Fitting a helical minibinder to a TsetseEP domain protein

A helical surface that mixes greasy and charged side chains poses a double problem: a binder must cover the nonpolar patches while leaving each charge a partner or access to water. The target here, a TsetseEP domain-containing protein from Opiinae, presents such a surface.

Target sequence: MKYSVGIIILAVFISQNEATPARDVRELYLKSRDIRSSLELYKVRMIPEENGKFAAVEQYQNEMAELYVDNTFASIETEDHEDCMSALKIELDSILMSYRNTTEDCIRKSTPHWGMIIAEMNDLITKGLKFEAKVDGIESTCADHNAGIFEQCLDKYVPELKDFVVYYQDREARLKTEVQVFTGLGFAEFGVCNKSSTEEFRKRLITADEDARECIKVE

Starting binder, 64 residues: MEALIKLLKRLRKAETEDEVEEAMEDFFEEAGEVVKEFIDAILKAYEKLKELAIKLLPYQKKYD

Computed backbone of the complex, before any changes:
């Protein structure tokens, strides 16, 4: 009795630690399911997160433009010459508003359209669901046998299940990389669009500064 | 963005490593001026996309 209990416990422990076809199939199922679950979460979160990066860039550009306008006004501001100061403020407000409108347009043009990525996510989610159903079907088919034949039945499917999981892992990685490329290219396109509007902004600030100083001189 | 959509479609149809390389090279050439202004930020993702496109070649006919 005492030796039998110790032997039984050790045998059960050894059996649970063996690599078996049933354990391999379960592991492959869980890996695929975890990827599919991750894709479903990513589908909900990706657009707000990526579009939020573009909103943050817009906010930064507008904050910098406001700083340059405020510094220009401060460098000229005087208690005398109220008409010149009022004209300067009106012109600076116009310059800032024009820059903000152009920056908004550049962001809108440069923010990716995510339709192709969403379609790819949906395709991968469908493939994952089909794989999960395939594994369920294989386990049911093989369960009509005794335990020795059950494992032998599962073993013949393990290579093709492994093959899909490798593919599926790589497709998830490719999808996430594609999102990075879309966002990166969007930033590059924004940089090109924003360059000309930034140069115009700079030139208008210089002209506004010169006009205000001339206004003060003749008043 | 049009260049990237074209690239992704070509990568889905590619059957050889040479076809992947050609598609990636054509993308870089077509997007060139834009890429040059943000080179470091894009190059890491571009190289990773190329690596994954090559890794997926054995699976294209079977799953895609």
């Amino acid at each position: 009795m005492k030796y039998s209990v110790g032997i039984i416990i050790l045998a059960v422990f050894i059996s649970q630690n063996e690599a078996t076809p049933a354990r391999d199939v379960r592991e492959l199922y869980l890996k695929s399911r975890d990827i599919r679950s991750s894709l479903e979460l990513y589908k909900v979160r990706m657009i707000p997160e990526e579009n939020g990066k573009f909103a943050a860039v817009e906010q930064y550009q507008n904050e910098m433009a406001e700083l340059y306008v405020d510094n220009t006004f401060a460098s000229i501001e005087t208690e005398d010459h109220e008409d010149c100061m009022s004209a300067l403020k009106i012109e600076l407000d116009s310059i800032l508003m024009s820059y903000r409108n152009t920056t908004e347009d550049c962001i809108r043009k440069s923010t990716p359209h995510w339709g192709m990525i969403i379609a790819e996510m949906n395709d991968l989610i469908t493939k994952g669901l089909k794989f999960e159903a395939k594994v369920d079907g294989i386990e049911s088919t093989c369960a009509d046998h005794n335990a020795g034949i059950f494992e032998q039945c599962l073993d013949k499917y393990v290579p093709e299940l492994k093959d899909f999981v490798v593919y599926y892992q790589d497709r998830e990685a490719r999808l996430k990389t594609e999102v990075q490329v879309f966002t990166g290219l969007g930033f590059a396109e924004f940089g090109v669009c924003n360059k000309s509007s930034t140069e115009e902004f700079r030139k208008r600030l210089i002209t506004a500064d010169e006009d205000a100083r001339e206004c003060i001189k003749v008043e | 963005m049009e260049a990237l959509i074209k690239l992704l479609k070509r990568l889905r149809k590619a059957e050889t490593e040479d076809e992947v390389e050609e598609a990636m090279e054509d993308f870089f050439e077509e997007a060139g001026e834009v890429v040059k202004e943000f080179i470091d930020a894009i190059l890491k993702a571009y190289e990773k996309l190329k690596e994954l496109a090559i890794k997926l070649l054995p699976y294209q006919k079977k799953y895609d």

Binder helix 1 covers target M116, V181, F182 and L185, helix 3 lies by target A188, and helix 4 runs from target G184 to D163. Residues not marked as the target's belong to the binder. All structures are computed, and each mutation's effect is inferred from the predicted interface rather than measured. Every trial alters the best design so far, called the template, and is compared with it.

Trial 1. The L52→A change is predicted to be neutral for binding. Leucine in helix 4 rests against target A173 and R174, whereas alanine reaches only the arginine. The extra packing appears dispensable, but removing it brings no gain, so L52 stays.

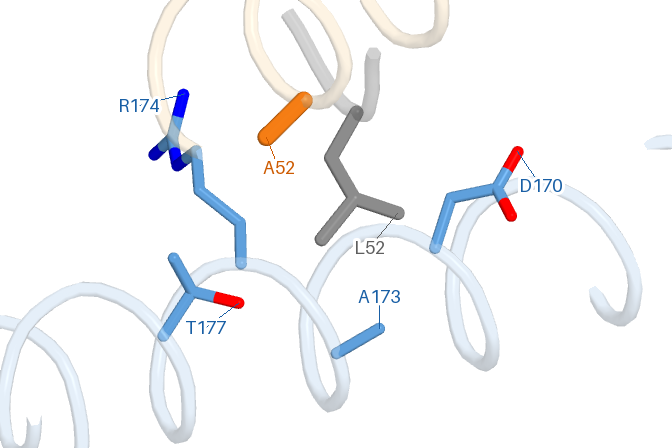
L52→A beside target D170, A173, R174 and T177, with the old side chain gray, the new one orange and target residues blue. The close-ups each come from a single predicted structure, whose polar contacts are dashed; some don't hold up in repeat predictions, and the text doesn't count them.

Trial 2. Variant E37→L, Y63→I behaves in the model as a binder equivalent to the template. L37 gains packing against target A188 and G191, while I63 keeps contact with target Y167 but loses hydrogen bonds to target K127, D163 and F164. Gain and loss may cancel, and neither mutation is kept.

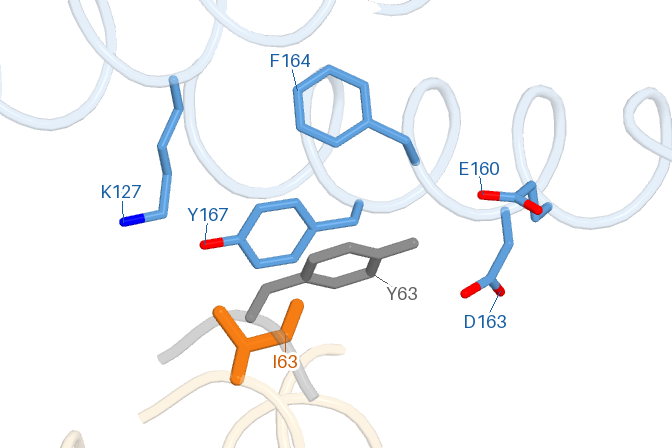
Y63→I among target K127, D163, F164 and Y167.

Trial 3. The K48→R, Y63→F variant is predicted to bind the target better. Arginine lies against target T177, as lysine does. F63 gives up the hydroxyl's hydrogen bonds but fits its ring against target D163, F164 and Y167, and nearby Y59 gains target V166. Improved packing may be responsible, though neither mutation can be credited alone. Both enter the template.

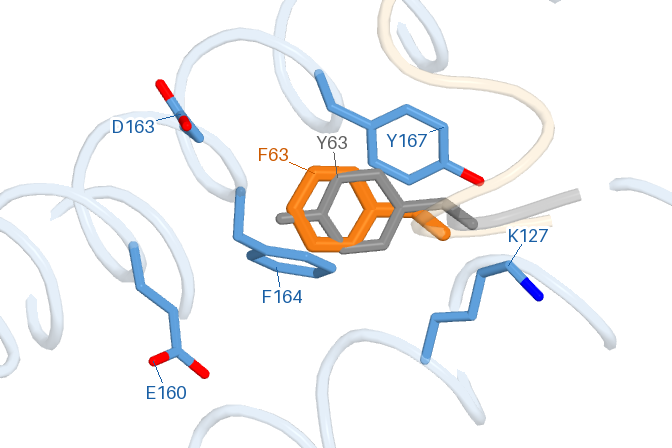
Y63→F among target K127, D163, F164 and Y167.

Trial 4. Together, V34→T and Y59→D are predicted to hurt binding severely and are discarded. The variant has no reliable pose, but in the template V34 touches target A188 and E189, and Y59 covers target D163, V166 and Y167. Aspartate would replace that ring with a negative charge beside another, a plausible penalty.

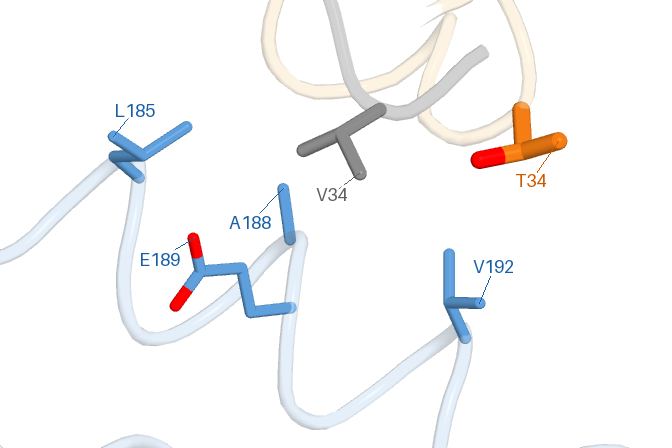
V34→T laid onto the template's pose, near target L185, A188, E189 and V192.

Trial 5. Variant L49→E, Y59→F is modelled as a badly compromised binder, with uncertain placement, and is dropped. L49 only grazes target R174, T177 and E178, and a glutamate there might repel the last. F59 retains the ring but lacks the hydroxyl. The two effects cannot be separated.

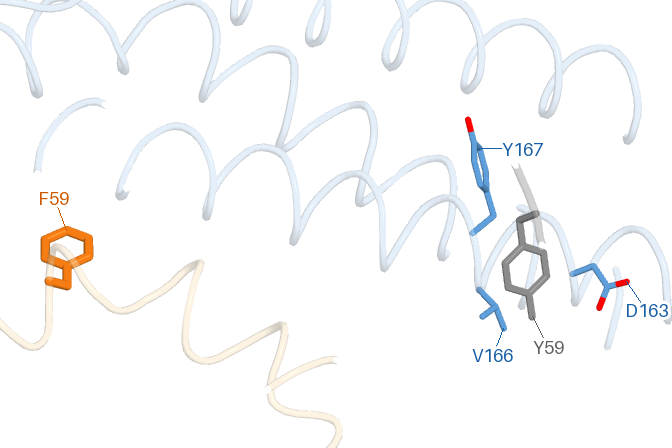
Y59→F laid onto the template's pose, near target D163, V166 and Y167.

Trial 6. The A45→L, F63→I variant is expected to bind worse, so the template stands. No dependable complex emerges. Leucine may crowd target T177, Q180 and V181, which A45 just brushes, while isoleucine removes the ring that meets target F164 and Y167.

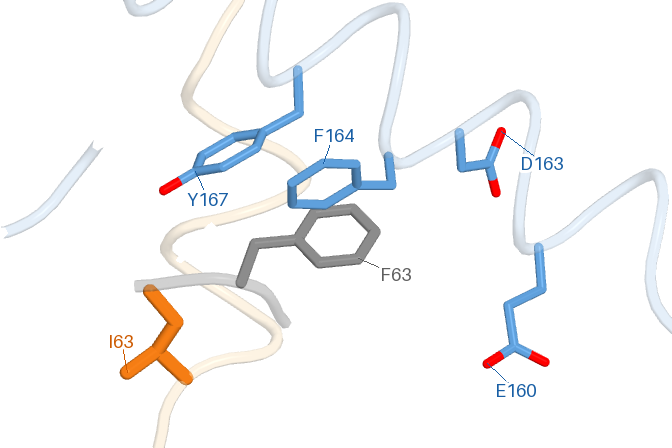
F63→I laid onto the template's pose, near target D163, F164 and Y167.

Trial 7. The I42→V and L49→F changes hurt predicted binding and are not kept. Valine shortens a side chain resting on target G184, and phenylalanine adds bulk near target R174, T177 and E178. Without a trustworthy pose, the cause remains open.

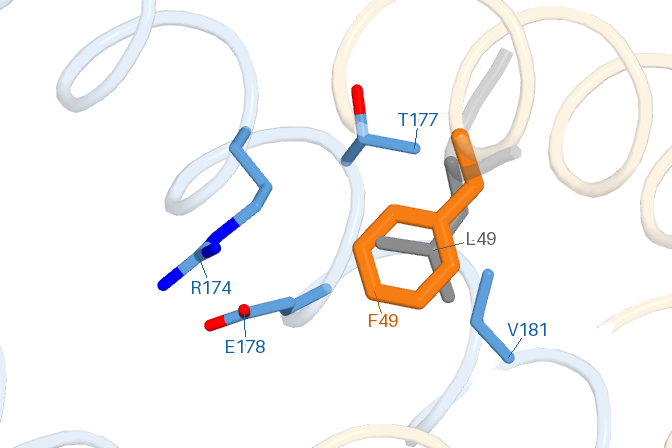
L49→F near target R174, T177, E178 and V181.

Trial 8. Variant I42→N behaves as an improved binder in the prediction and becomes the template. Where isoleucine simply leans on target G184, asparagine forms a hydrogen bond to the backbone of target Q180. Y46 also gains contact with target V181, and L49 with target T177. Glycine leaves the neighboring backbone accessible, which may explain why a small amide suits this spot.

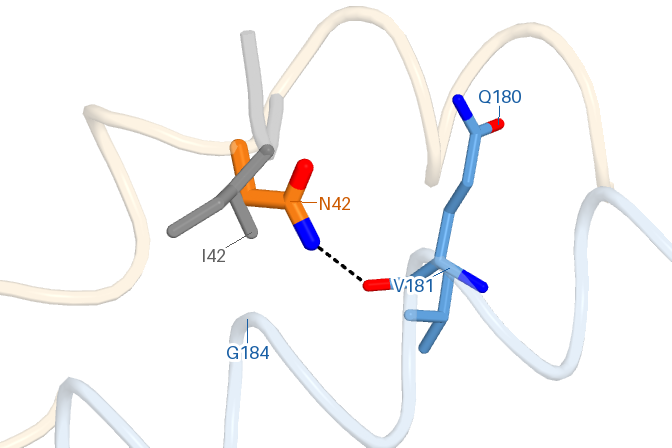
I42→N beside target Q180, V181 and G184.

Trial 9. The N42→L, D64→Y variant is predicted to bind far worse and is rejected. Its pose is unresolved, but leucine cannot make the side-chain hydrogen bond to target Q180. Tyrosine displaces an aspartate that hydrogen bonds to target Y167 and forms a salt bridge with target R171. Either loss could matter.

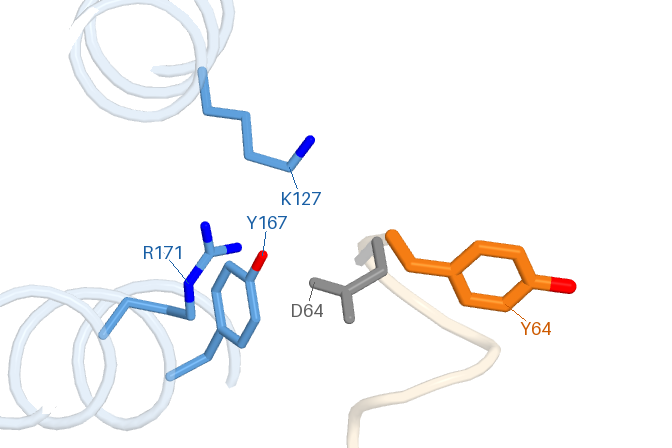
D64→Y near target K127, Y167 and R171.

Trial 10. The V35→I and F63→Y changes are neutral for computed binding, leaving the template as it is. Either residue at 35 only skims target L185. Y63 restores hydrogen bonds to target D163 and F164, while Y59 loses target V166. The hydroxyl seems to offer little net benefit, perhaps because it must shed water to make those bonds.

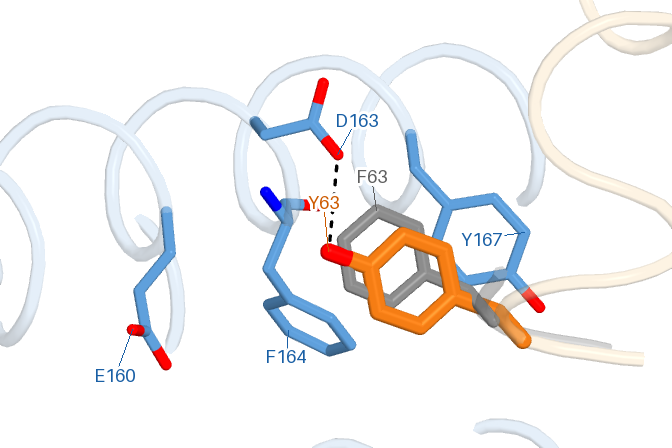
F63→Y among target E160, D163, F164 and Y167.

Trial 11. Variant M24→F is modelled as a compromised binder and is set aside. Neither side chain at this helix 2 position makes lasting contact with the target, so the contacts offer no explanation. The rigid ring might disturb the binder's own packing.

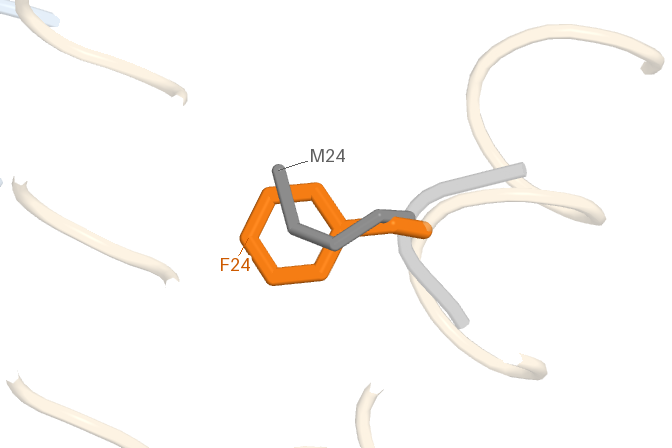
M24→F, with no target residue close enough to draw.

Trial 12. The F38→I, A41→E variant is predicted to bind far better, and both mutations join the template. The loop residue F38 lies on target A188 and G191, whereas I38 only brushes target L185 and A188. E41 just reaches target Q180, where alanine has no steady contact. Meanwhile V34 gains target E189, and E37 gains target A188 and V192. Helix 3 may therefore seat better, although the new side chains' own contacts do not explain so large a gain.

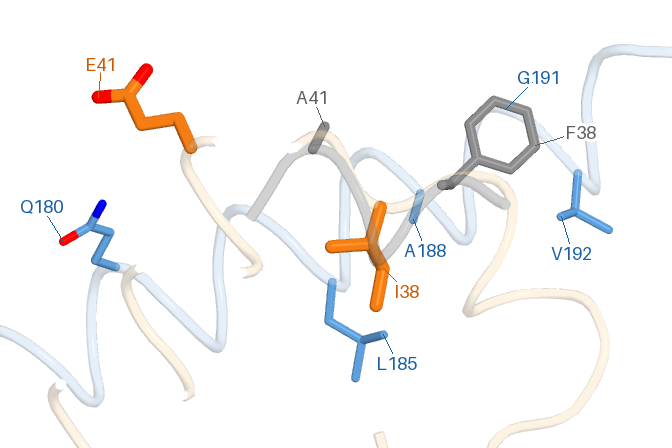
F38→I and A41→E near target Q180, L185, A188, G191 and V192.

Trial 13. The E33→F and F63→H changes are predicted to hurt binding greatly and are discarded. Histidine still meets target F164 and Y167 but loses packing against target D163. Position 33 has no steady target contact either way, yet E37 loses target A188 and V192, and R48 loses a hydrogen bond to target Q180. Either mutation could be responsible.

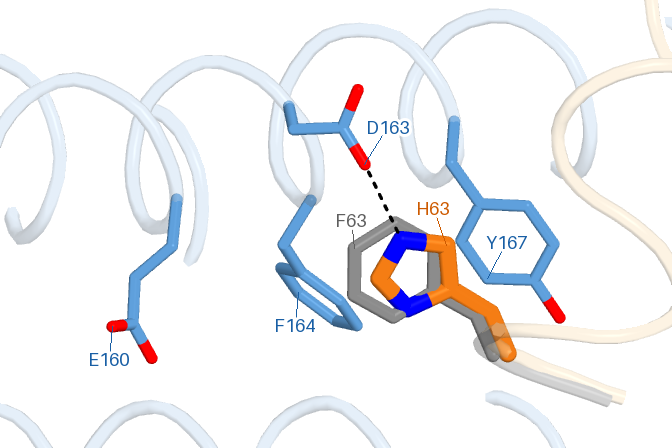
F63→H among target E160, D163, F164 and Y167.

Trial 14. Variant E33→S behaves in the model as a severely compromised binder, so E33 stays. Neither residue engages the target steadily, but M1 and V34 lose packing against target E189, and R12 against target M116. The effect appears indirect: glutamate may stabilize helix 3, which could also bear on trial 13.

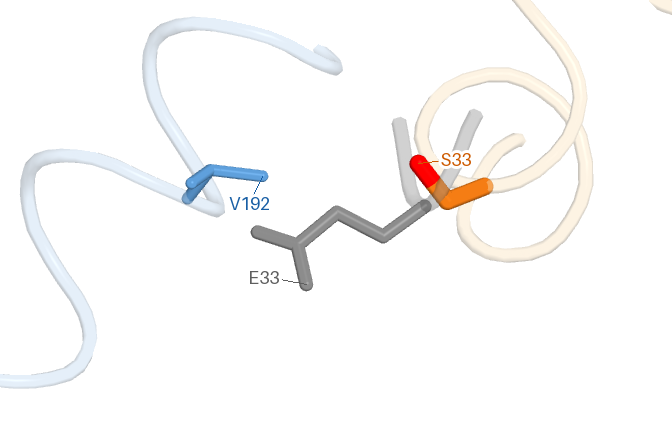
E33→S near target V192.

Trial 15. The L8→A variant is expected to bind far worse and is rejected. Leucine in helix 1 spans target M116, E178 and F182, while alanine reaches only the methionine. M1 also loses target F182. The shorter side chain probably leaves a gap in this largely nonpolar patch.

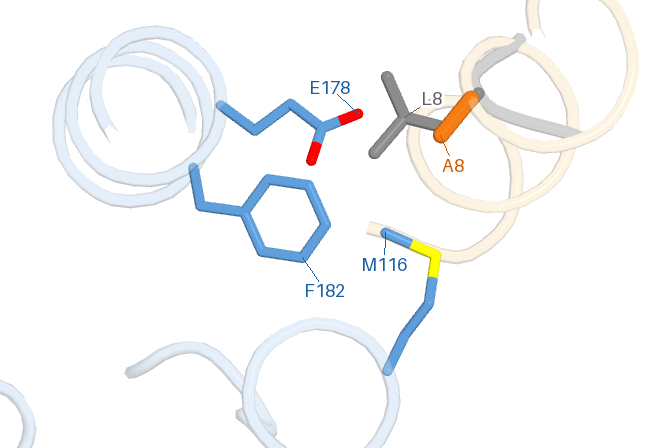
L8→A beside target M116, E178 and F182.

Trial 16. The L8→W and L49→K changes sharply reduce predicted binding and are dropped. No reliable pose is found. Tryptophan may overfill the space between target M116 and F182, while lysine replaces the leucine on target T177 and may bring a like charge near target R174.

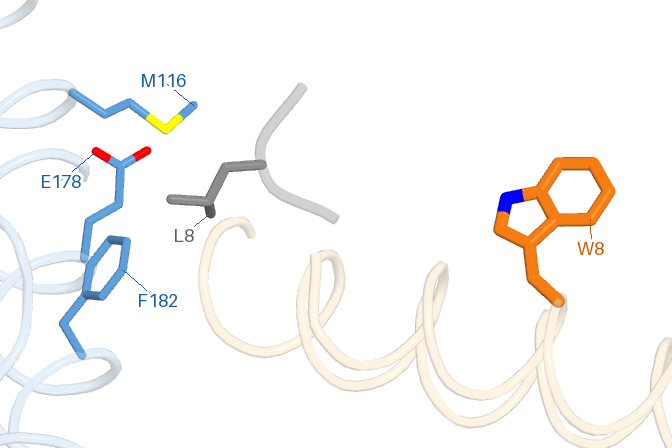
L8→W laid onto the template's pose, near target M116, E178 and F182.

Trial 17. Variant E37→D, I38→L is modelled as a much poorer binder and is not kept. L38 settles against target A188, but the shorter D37 loses target A188 and V192, and V34 loses target E189. Because charge is conserved, side-chain reach or shape is the likelier cause.

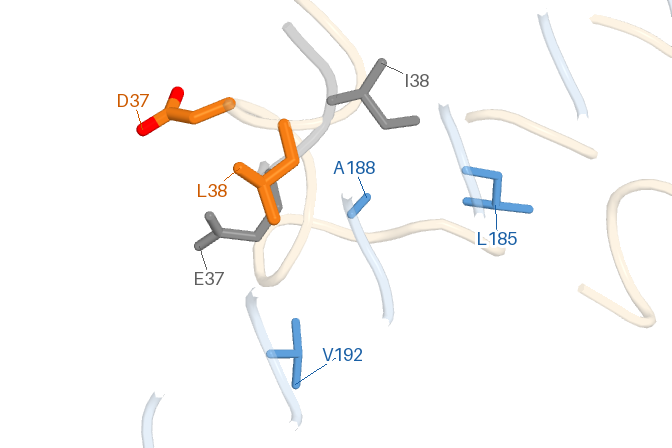
E37→D and I38→L near target L185, A188 and V192.

The best design is the template from trial 12. It carries F38→I, A41→E, I42→N, K48→R and Y63→F, and is predicted to bind far better than the start, with a confidently modelled interface.

Final sequence: MEALIKLLKRLRKAETEDEVEEAMEDFFEEAGEVVKEIIDENLKAYERLKELAIKLLPYQKKFD

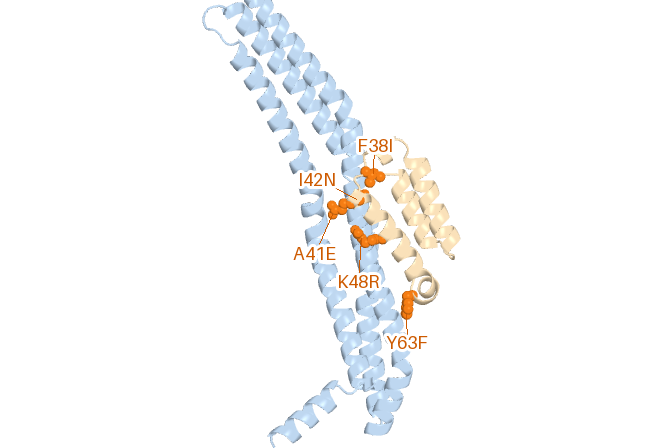
The final complex, with the target pale blue, the binder pale orange and side chains that differ from the start as orange spheres.

Against this target, the predictions favor nonpolar cover from M1, L4, I5 and L8 over the patch around target M116 and F182, with leucine's reach at position 8. In the middle of the site they favor a small hydrogen-bonding amide, N42, by the backbone of target Q180. They also favor I38 paired with E41, with V34 and E37 lying around target A188. Toward the binder's end, the preferred design sets L56, Y59 and a phenylalanine or tyrosine at 63 around target Y167, while K55, K62 and D64 form salt bridges with target D170, D163 and R171, respectively. The predictions argue against alanine at 8, serine at 33 and phenylalanine at 24, although the last two positions make no steady target contact. Charged or aromatic residues at 49 and tryptophan at 8 also look unfavorable, but that evidence comes only from paired mutations.